The target is the protein component of bacterial ribonuclease P.

Target sequence: MSVSKRIYTSSFLCFASKNKNPVSEYIISISTKVQKSAVKRNRIKRIIREALRQLLPTLPSPVDCRIFVKKDCSGKKTQDVLKELEVLKTV

Starting nanobody (VHH), numbered sequentially along the chain: QVQLVESGGGLVQAGGSLRLSCAASGSTSDIFAEGWYRQAPGKQRDFLAVIISGGETVYADSVKGRFTISRDNAKNTAYLQMNSLKVEDTAVYYCAAELFGEDIGQYWGQGTQVTVSS

Modelled complex:
């Protein structure tokens, strides 16, 4: 993956570029060091996916991004995660 | 907490190669990513490459195909192999580590100078 933007937020480390494909793509990675419970890791992924479902269609062009979760955000609302990831608009 | 020490910088002719090392000590088991950055005089610090603890690598477009990041887990050392060097690669090169856990945050080395002469 070639990267045009590295993004550092309170909860995430993201690497993003414009996508060659006409749709946005993403990968979400969570280490067991961040959250040992698989159930809670799946909950974190669901929150991030819902935020991306709302955000990605609003971007000026499709993106390809990799999102590494660096701290447990299972207690955050979807809108808080969406706000953290709005910087993807600058890719 | 971690301490990062870069080494391997120096003077090299254009077209040449150089390998930088970043030795980590301290809470190294909490490192989830290690990366290389550079800063030329009067410019912002630029991202070059990162290696994630699972082995995945990510490169800036400007260096893809010329630079390779790798890691020796036994030595807690990350490497940046730089090939086909150009005068515009002249900069101070910094290693950074991203930690999770109690020491969450980004930690930086002191930098190593790379000078590419024509």
């Amino acid at each position: 993956m070639s990267v045009s933007k590295r993004i550092y937020t309170s909860s995430f480390l993201c690497f993003a570029s414009k996508n060659k494909n006409p749709v946005s793509e993403y990968i979400i990675s969570i280490s067991t060091k961040v959250q040992k419970s698989a159930v809670k890791r799946n909950r974190i992924k669901r929150i991030i996916r819902e935020a991306l479902r709302q955000l990605l269609p609003t971007l000026p062009s499709p993106v390809d991004c990799r999102i590494f979760v660096k701290k447990d955000c299972s207690g955050k609302k979807t809108q808080d995660v969406l706000k953290e990831l709005e910087v993807l608009k600058t890719v | 907490q971690v301490q990062l020490v870069e080494s391997g910088g120096g003077l090299v002719q254009a077209g040449g190669s150089l390998r930088l090392s970043c030795a980590a000590s301290g809470s190294t088991s909490d490192i989830f990513a290690e990366g290389w950055y550079r800063q030329a005089p009067g410019k912002q610090r630029d991202f070059l490459a990162v290696i994630i603890s699972g082995g995945e690598t990510v490169y800036a477009d400007s260096v893809k195909g010329r630079f390779t990041i790798s890691r020796d887990n036994a030595k807690n050392t990350a490497y940046l192999q730089m090939n086909s060097l150009k005068v515009e690669d002249t900069a101070v090169y910094y290693c950074a580590a991203e930690l999770f856990g109690e020491d969450i945050g980004q930690y930086w080395g002191q930098g190593t100078q790379v000078t590419v002469s024509s």

The structures and binding outcomes described here all come from computational prediction, and none has been measured.

The first variant carries F100M in CDR3, which is predicted to lower affinity. In the starting design, F100 packs against target S31, K33, V34 and K70, whereas the methionine variant cannot be placed reliably. A flexible, narrow side chain probably covers this patch less well than a flat ring. The starting design remains the template, the best design so far, on which each variant is built.

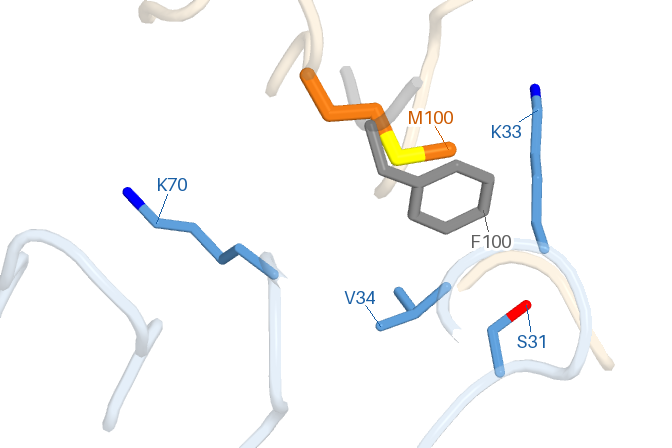
F100M beside target S31, K33, V34 and K70, with the old side chain gray, the new one orange and target residues blue. Throughout, dashed lines are the polar contacts of just the one model drawn; the text counts only contacts that most of the models share.

Versus the template, V58F in CDR2 is predicted to bind better. Valine contacts target V3 and F15, while phenylalanine keeps F15 and reaches M1, R66 and F68. Binder T57 and Y59 also gain backbone hydrogen bonds to target M1. The larger side chain appears to fill space against the two target rings and the arginine. V58F enters the template.

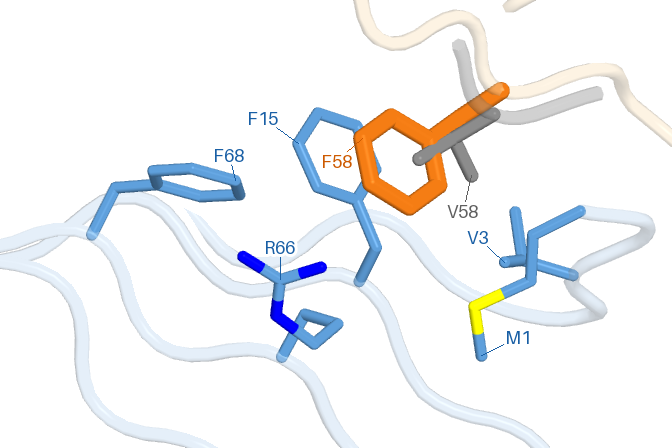
V58F with target M1, V3, F15, R66 and F68.

For predicted binding, E56R in CDR2 combined with F100W is very harmful. In the template, E56 forms a salt bridge with target R66 and F100 rests on S31, K33 and V34, but the variant has no dependable pose. Charge repulsion at position 56 and excess bulk at position 100 are both plausible causes.

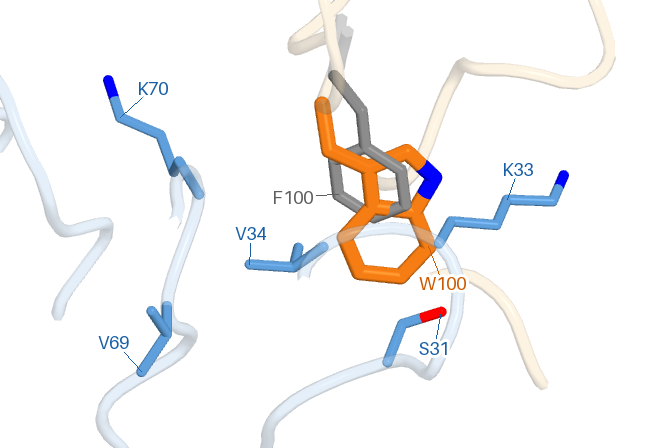
F100W with target S31, K33, V34, V69 and K70.

E56K alone sharply lowers predicted affinity and leaves the binding mode uncertain. Lysine puts a positive charge in place of the acidic partner of target R66. This suggests that the charge pairing matters, and that charge reversal could suffice to explain the preceding result.

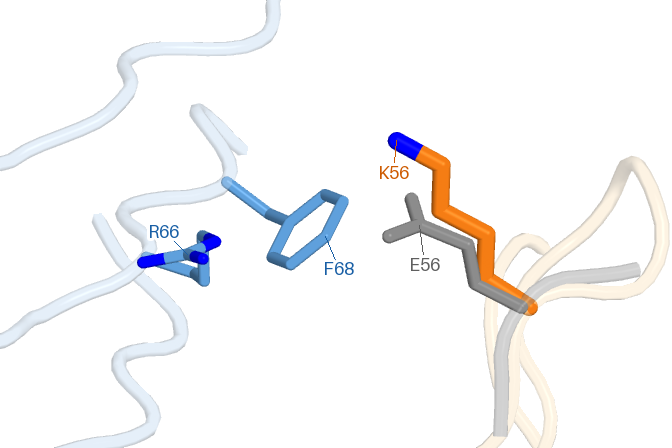
E56K with target R66 and F68.

Compared with the template, the CDR2 pair I52L and Y59K is expected to bind worse. I52 lies against target F68, and the Y59 backbone hydrogen-bonds to M1 and V3. No reliable complex emerges for the variant. Leucine moves the side-chain branch and lysine adds positive charge near a basic target, but their effects cannot be separated.

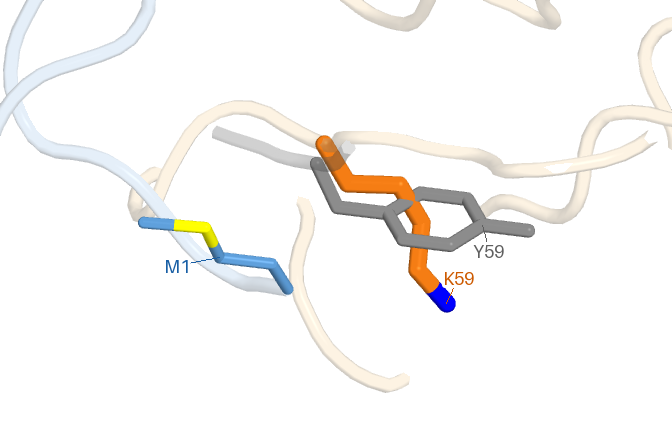
Y59K with target M1.

For modelled binding, F58L together with G105I in CDR3 is essentially inconsequential. L58 retains target M1, F15, R66 and F68 and adds V3. G105 only grazes target Y8, and isoleucine finds no lasting contact. Elsewhere, binder F32 gains packing on F68 and V69, while E98 loses its polar bonds to R6 and Y8. A sizeable aliphatic residue seems acceptable at position 58, although offsetting effects are possible. The template is unchanged.

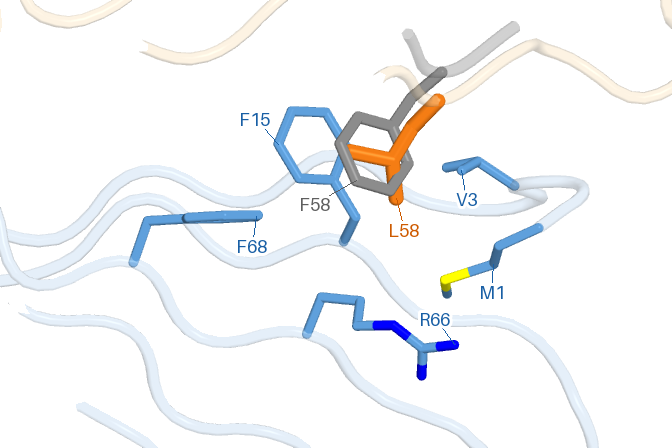
F58L with target M1, V3, F15, R66 and F68.

V50L in CDR2 greatly reduces predicted affinity. Valine packs on target F15, and with leucine the binder has no well-defined placement. Since both residues are hydrophobic, the likely problem is shape, with too little room for a longer side chain.

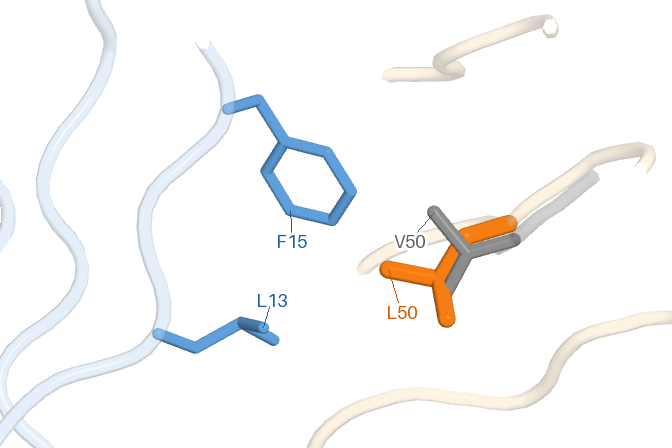
V50L with target L13 and F15.

Relative to the template, E56D with F58W is predicted to bind far worse. The template uses both positions to contact target R66, and the variant yields no trustworthy pose. Aspartate keeps the charge but may fall short of the arginine, while tryptophan may crowd the space beside F15 and F68. Either could be responsible.

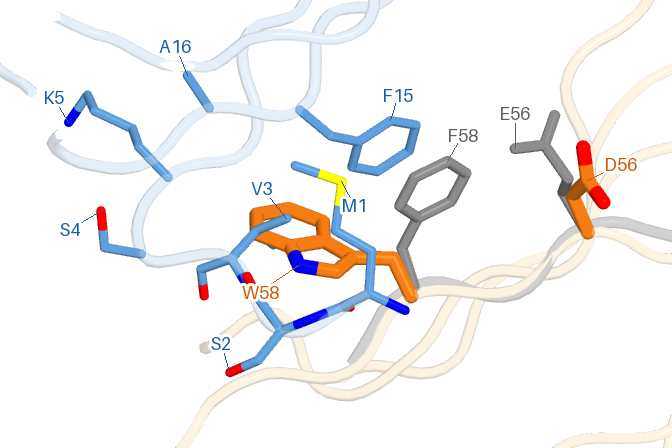
F58W and E56D laid onto the template's pose, with target M1, S2, V3, S4, K5, F15 and A16.

The combination of F58S and F100S is strongly detrimental to computed binding. It removes one ring from target M1, F15, R66 and F68 and another from S31, K33 and V34, and the pose becomes uncertain. Small polar serines presumably cannot replace that packing, though the share of each is unknown.

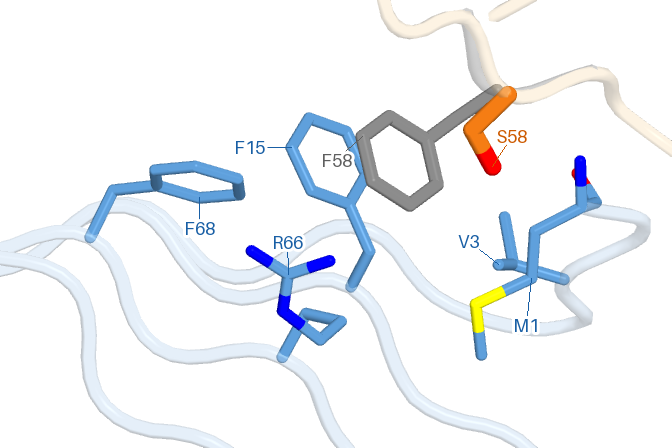
F58S laid onto the template's pose, with target M1, V3, F15, R66 and F68.

F32R in CDR1 causes a large drop in predicted affinity. F32 packs against target L13 and K70, whereas the arginine variant does not dock reliably. The substitution probably both sacrifices nonpolar contact with the leucine and brings a like charge toward the lysine.

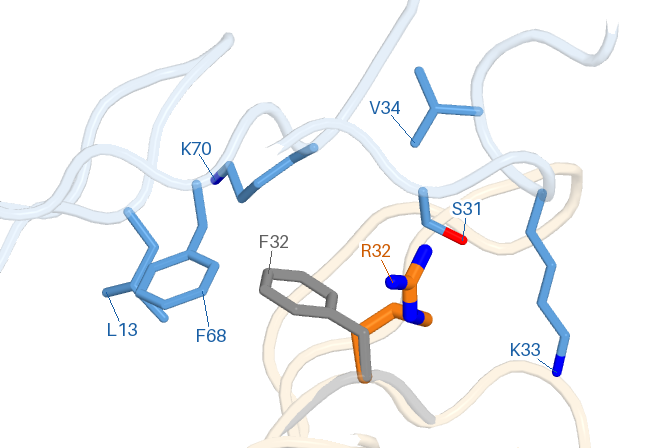
F32R laid onto the template's pose, with target L13, S31, K33, V34, F68 and K70.

Against the template, I52F with Y59R is expected to bind much worse. Without a dependable pose, neither the packing of position 52 on target F68 nor the backbone bonds of position 59 to M1 and V3 can be confirmed. As with I52L and Y59K, altered shape and added positive charge remain confounded.

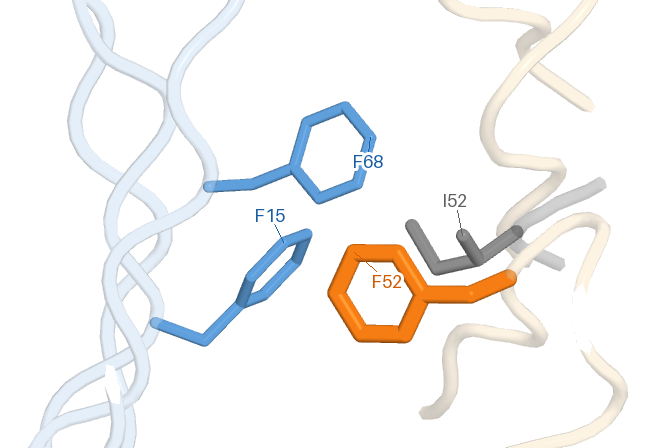
I52F with target F15 and F68.

For predicted binding, A33S in CDR1 makes little difference. Alanine and serine both only brush target L13, while neighbouring binder F32 trades K70 for F68. This marginal contact seems to tolerate either small residue, and the template keeps alanine.

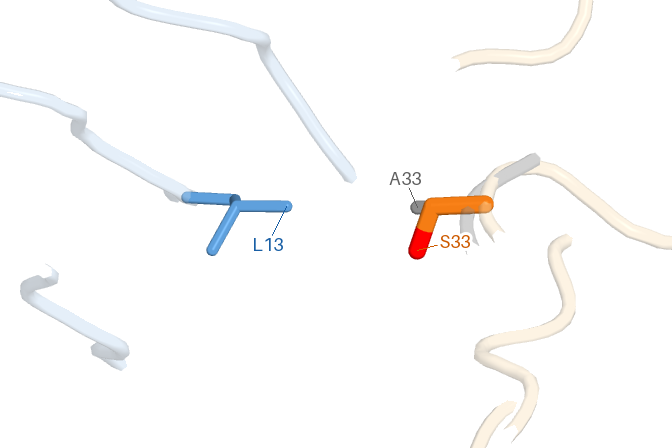
A33S with target L13.

F58M leaves predicted affinity about the same. Like leucine, methionine contacts target M1, V3, F15, R66 and F68, and the backbone bond between binder T57 and M1 is lost. This single substitution suggests that position 58 needs hydrophobic reach more than aromaticity. F58 is retained.

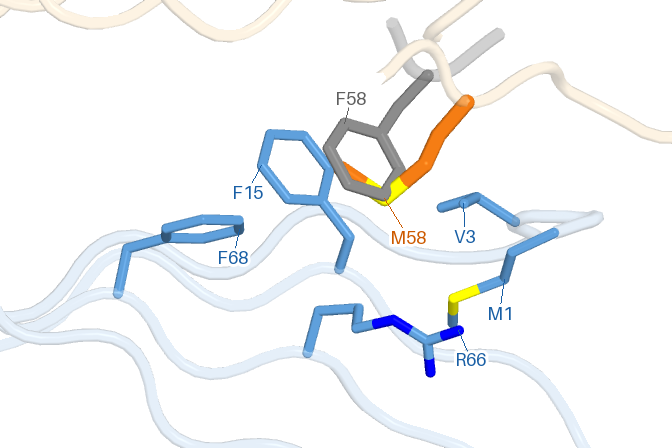
F58M with target M1, V3, F15, R66 and F68.

Versus the template, Q106A in CDR3 is predicted to bind better. Q106 packs on target Y8 and makes a backbone hydrogen bond to it, whereas alanine has no persistent target contact. Binder Y37 gains a hydrogen bond to Y8 and F32 gains packing on F68 and V69, but E98 loses its polar bonds to R6 and Y8, and F47 leaves F15. These contacts do not clearly explain the gain, although the smaller residue may let its neighbours settle differently. Q106A is carried forward.

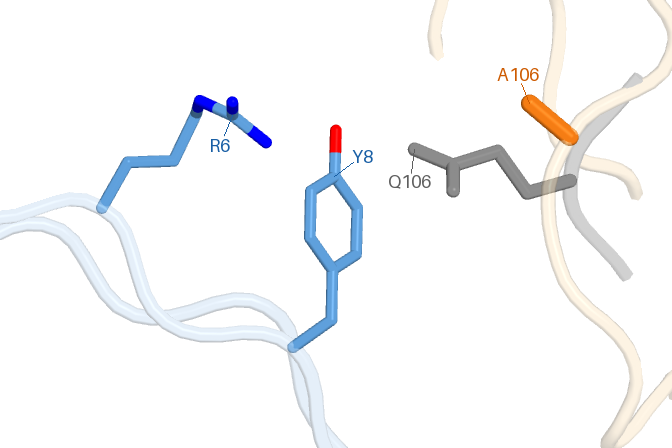
Q106A with target R6 and Y8.

For modelled binding, the CDR3 pair E98D and G101D is beneficial. E98 packs on target Y8 and forms a salt bridge with K70, while D98 pairs with R6 and packs on L13. G101 has a backbone hydrogen bond to K70, whereas D101 makes only slight contact with K71. The pose shifts, bringing binder D46 onto V3, F47 onto F15 and V50 onto F68, at the cost of contacts including the S29 backbone bond to target K33. Extra negative charge may suit this basic surface, but neither substitution can be credited alone. Both enter the template.

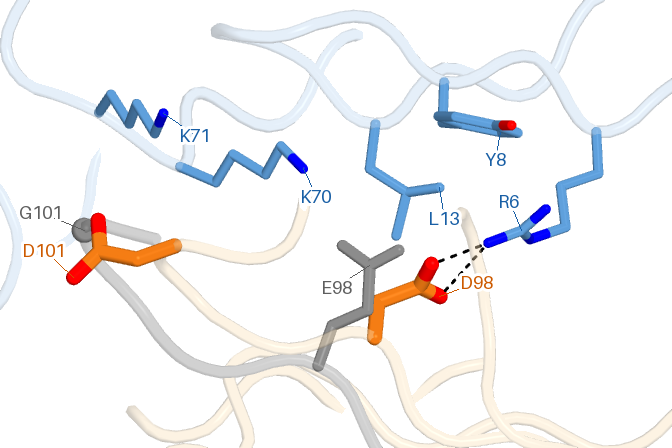
E98D and G101D with target R6, Y8, L13, K70 and K71.

Restoring two starting residues through F58V and D101G markedly lowers predicted affinity. V58 keeps target F15 and F68 but loses R66, and G101 only skims K70 and K71. Binder D46 also leaves V3, and V50 leaves F68. The result agrees with the earlier advantage of phenylalanine over valine, though the lost charge at position 101 may contribute.

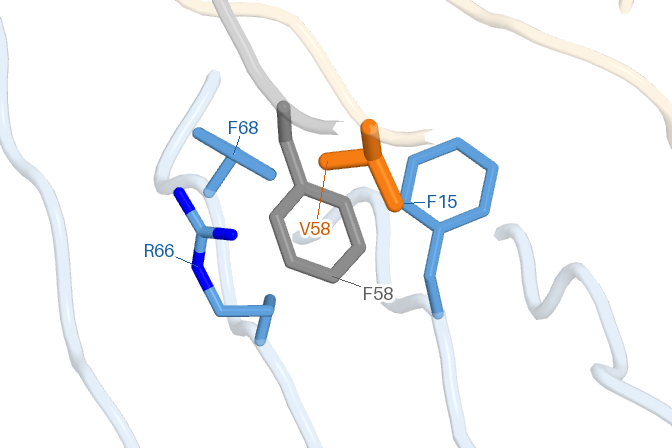
F58V with target F15, R66 and F68.

Compared with the template, S53K in CDR2 is expected to bind far worse. Serine lies at the edge of contact with target K33, and lysine places a like charge close to it. The pose shifts, and binder F32, D46 and V50 lose their packing on V69, V3 and F68, respectively. Repulsion is the likely cause, even at this peripheral position.

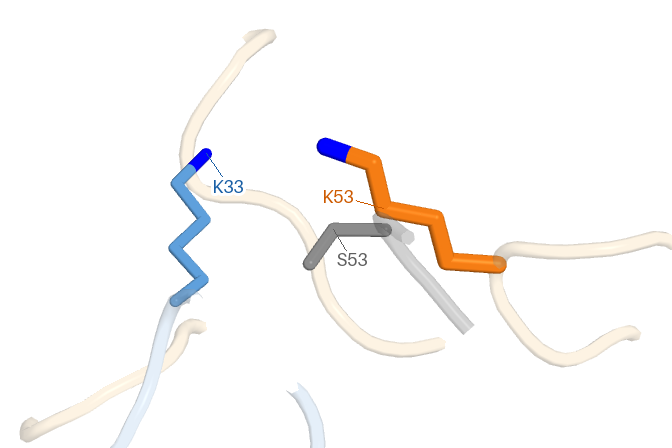
S53K with target K33.

For predicted binding, I52M is harmful. Isoleucine packs on target F68 alone, while methionine also reaches L13 and F15. However, the pose shifts, binder V50 loses F68, and E56 loses a hydrogen bond to target S29. Wider contact at one position apparently fails to offset the disturbance around it. The specific shape of isoleucine may matter, consistent with the leucine and phenylalanine variants.

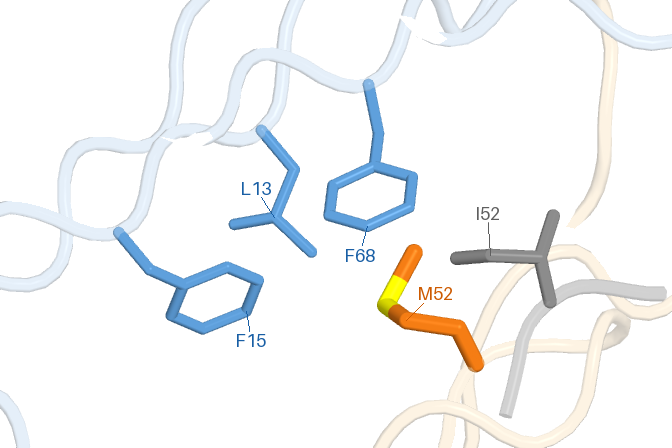
I52M with target L13, F15 and F68.

The best design overall carries V58F, E98D, G101D and Q106A. It is predicted to bind far better than the starting nanobody, with a confidently modelled interface.

Final sequence: QVQLVESGGGLVQAGGSLRLSCAASGSTSDIFAEGWYRQAPGKQRDFLAVIISGGETFYADSVKGRFTISRDNAKNTAYLQMNSLKVEDTAVYYCAADLFDEDIGAYWGQGTQVTVSS

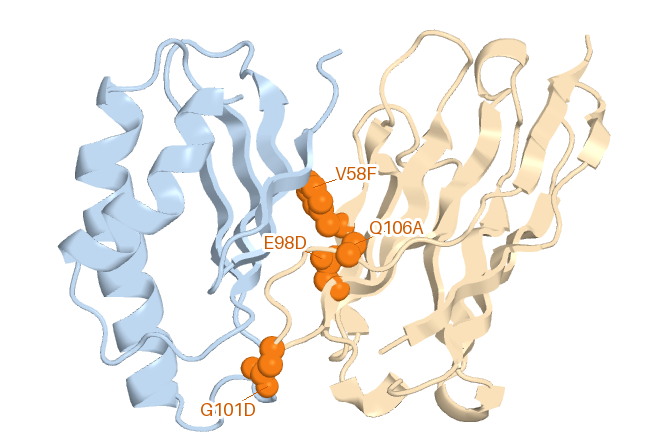
The final complex, with the target pale blue, the binder pale orange and the side chains that differ from the start as orange spheres.

The predictions favor a binder that closely covers target L13, F15 and F68 with hydrophobic side chains. F32 spans L13, F68, V69 and K70, while V50 and I52 supply compact, β-branched packing on F68. Position 58 does well with phenylalanine, and comparably with methionine and probably leucine. Framework Y37 and F47 complete the cover over F15. Phenylalanine is also preferred to methionine at position 100, although it is not among the main contacts of the final model.

Around this core, the predictions favor acidic partners for the target's arginines, with E56 facing R66 and D98 facing R6. D101 near K71 and a small residue at position 106 accompany these, with less certain roles. The changes to avoid are positive charge at binder positions 32, 53 and 56, longer side chains at 50 and 52, and small ones at 58.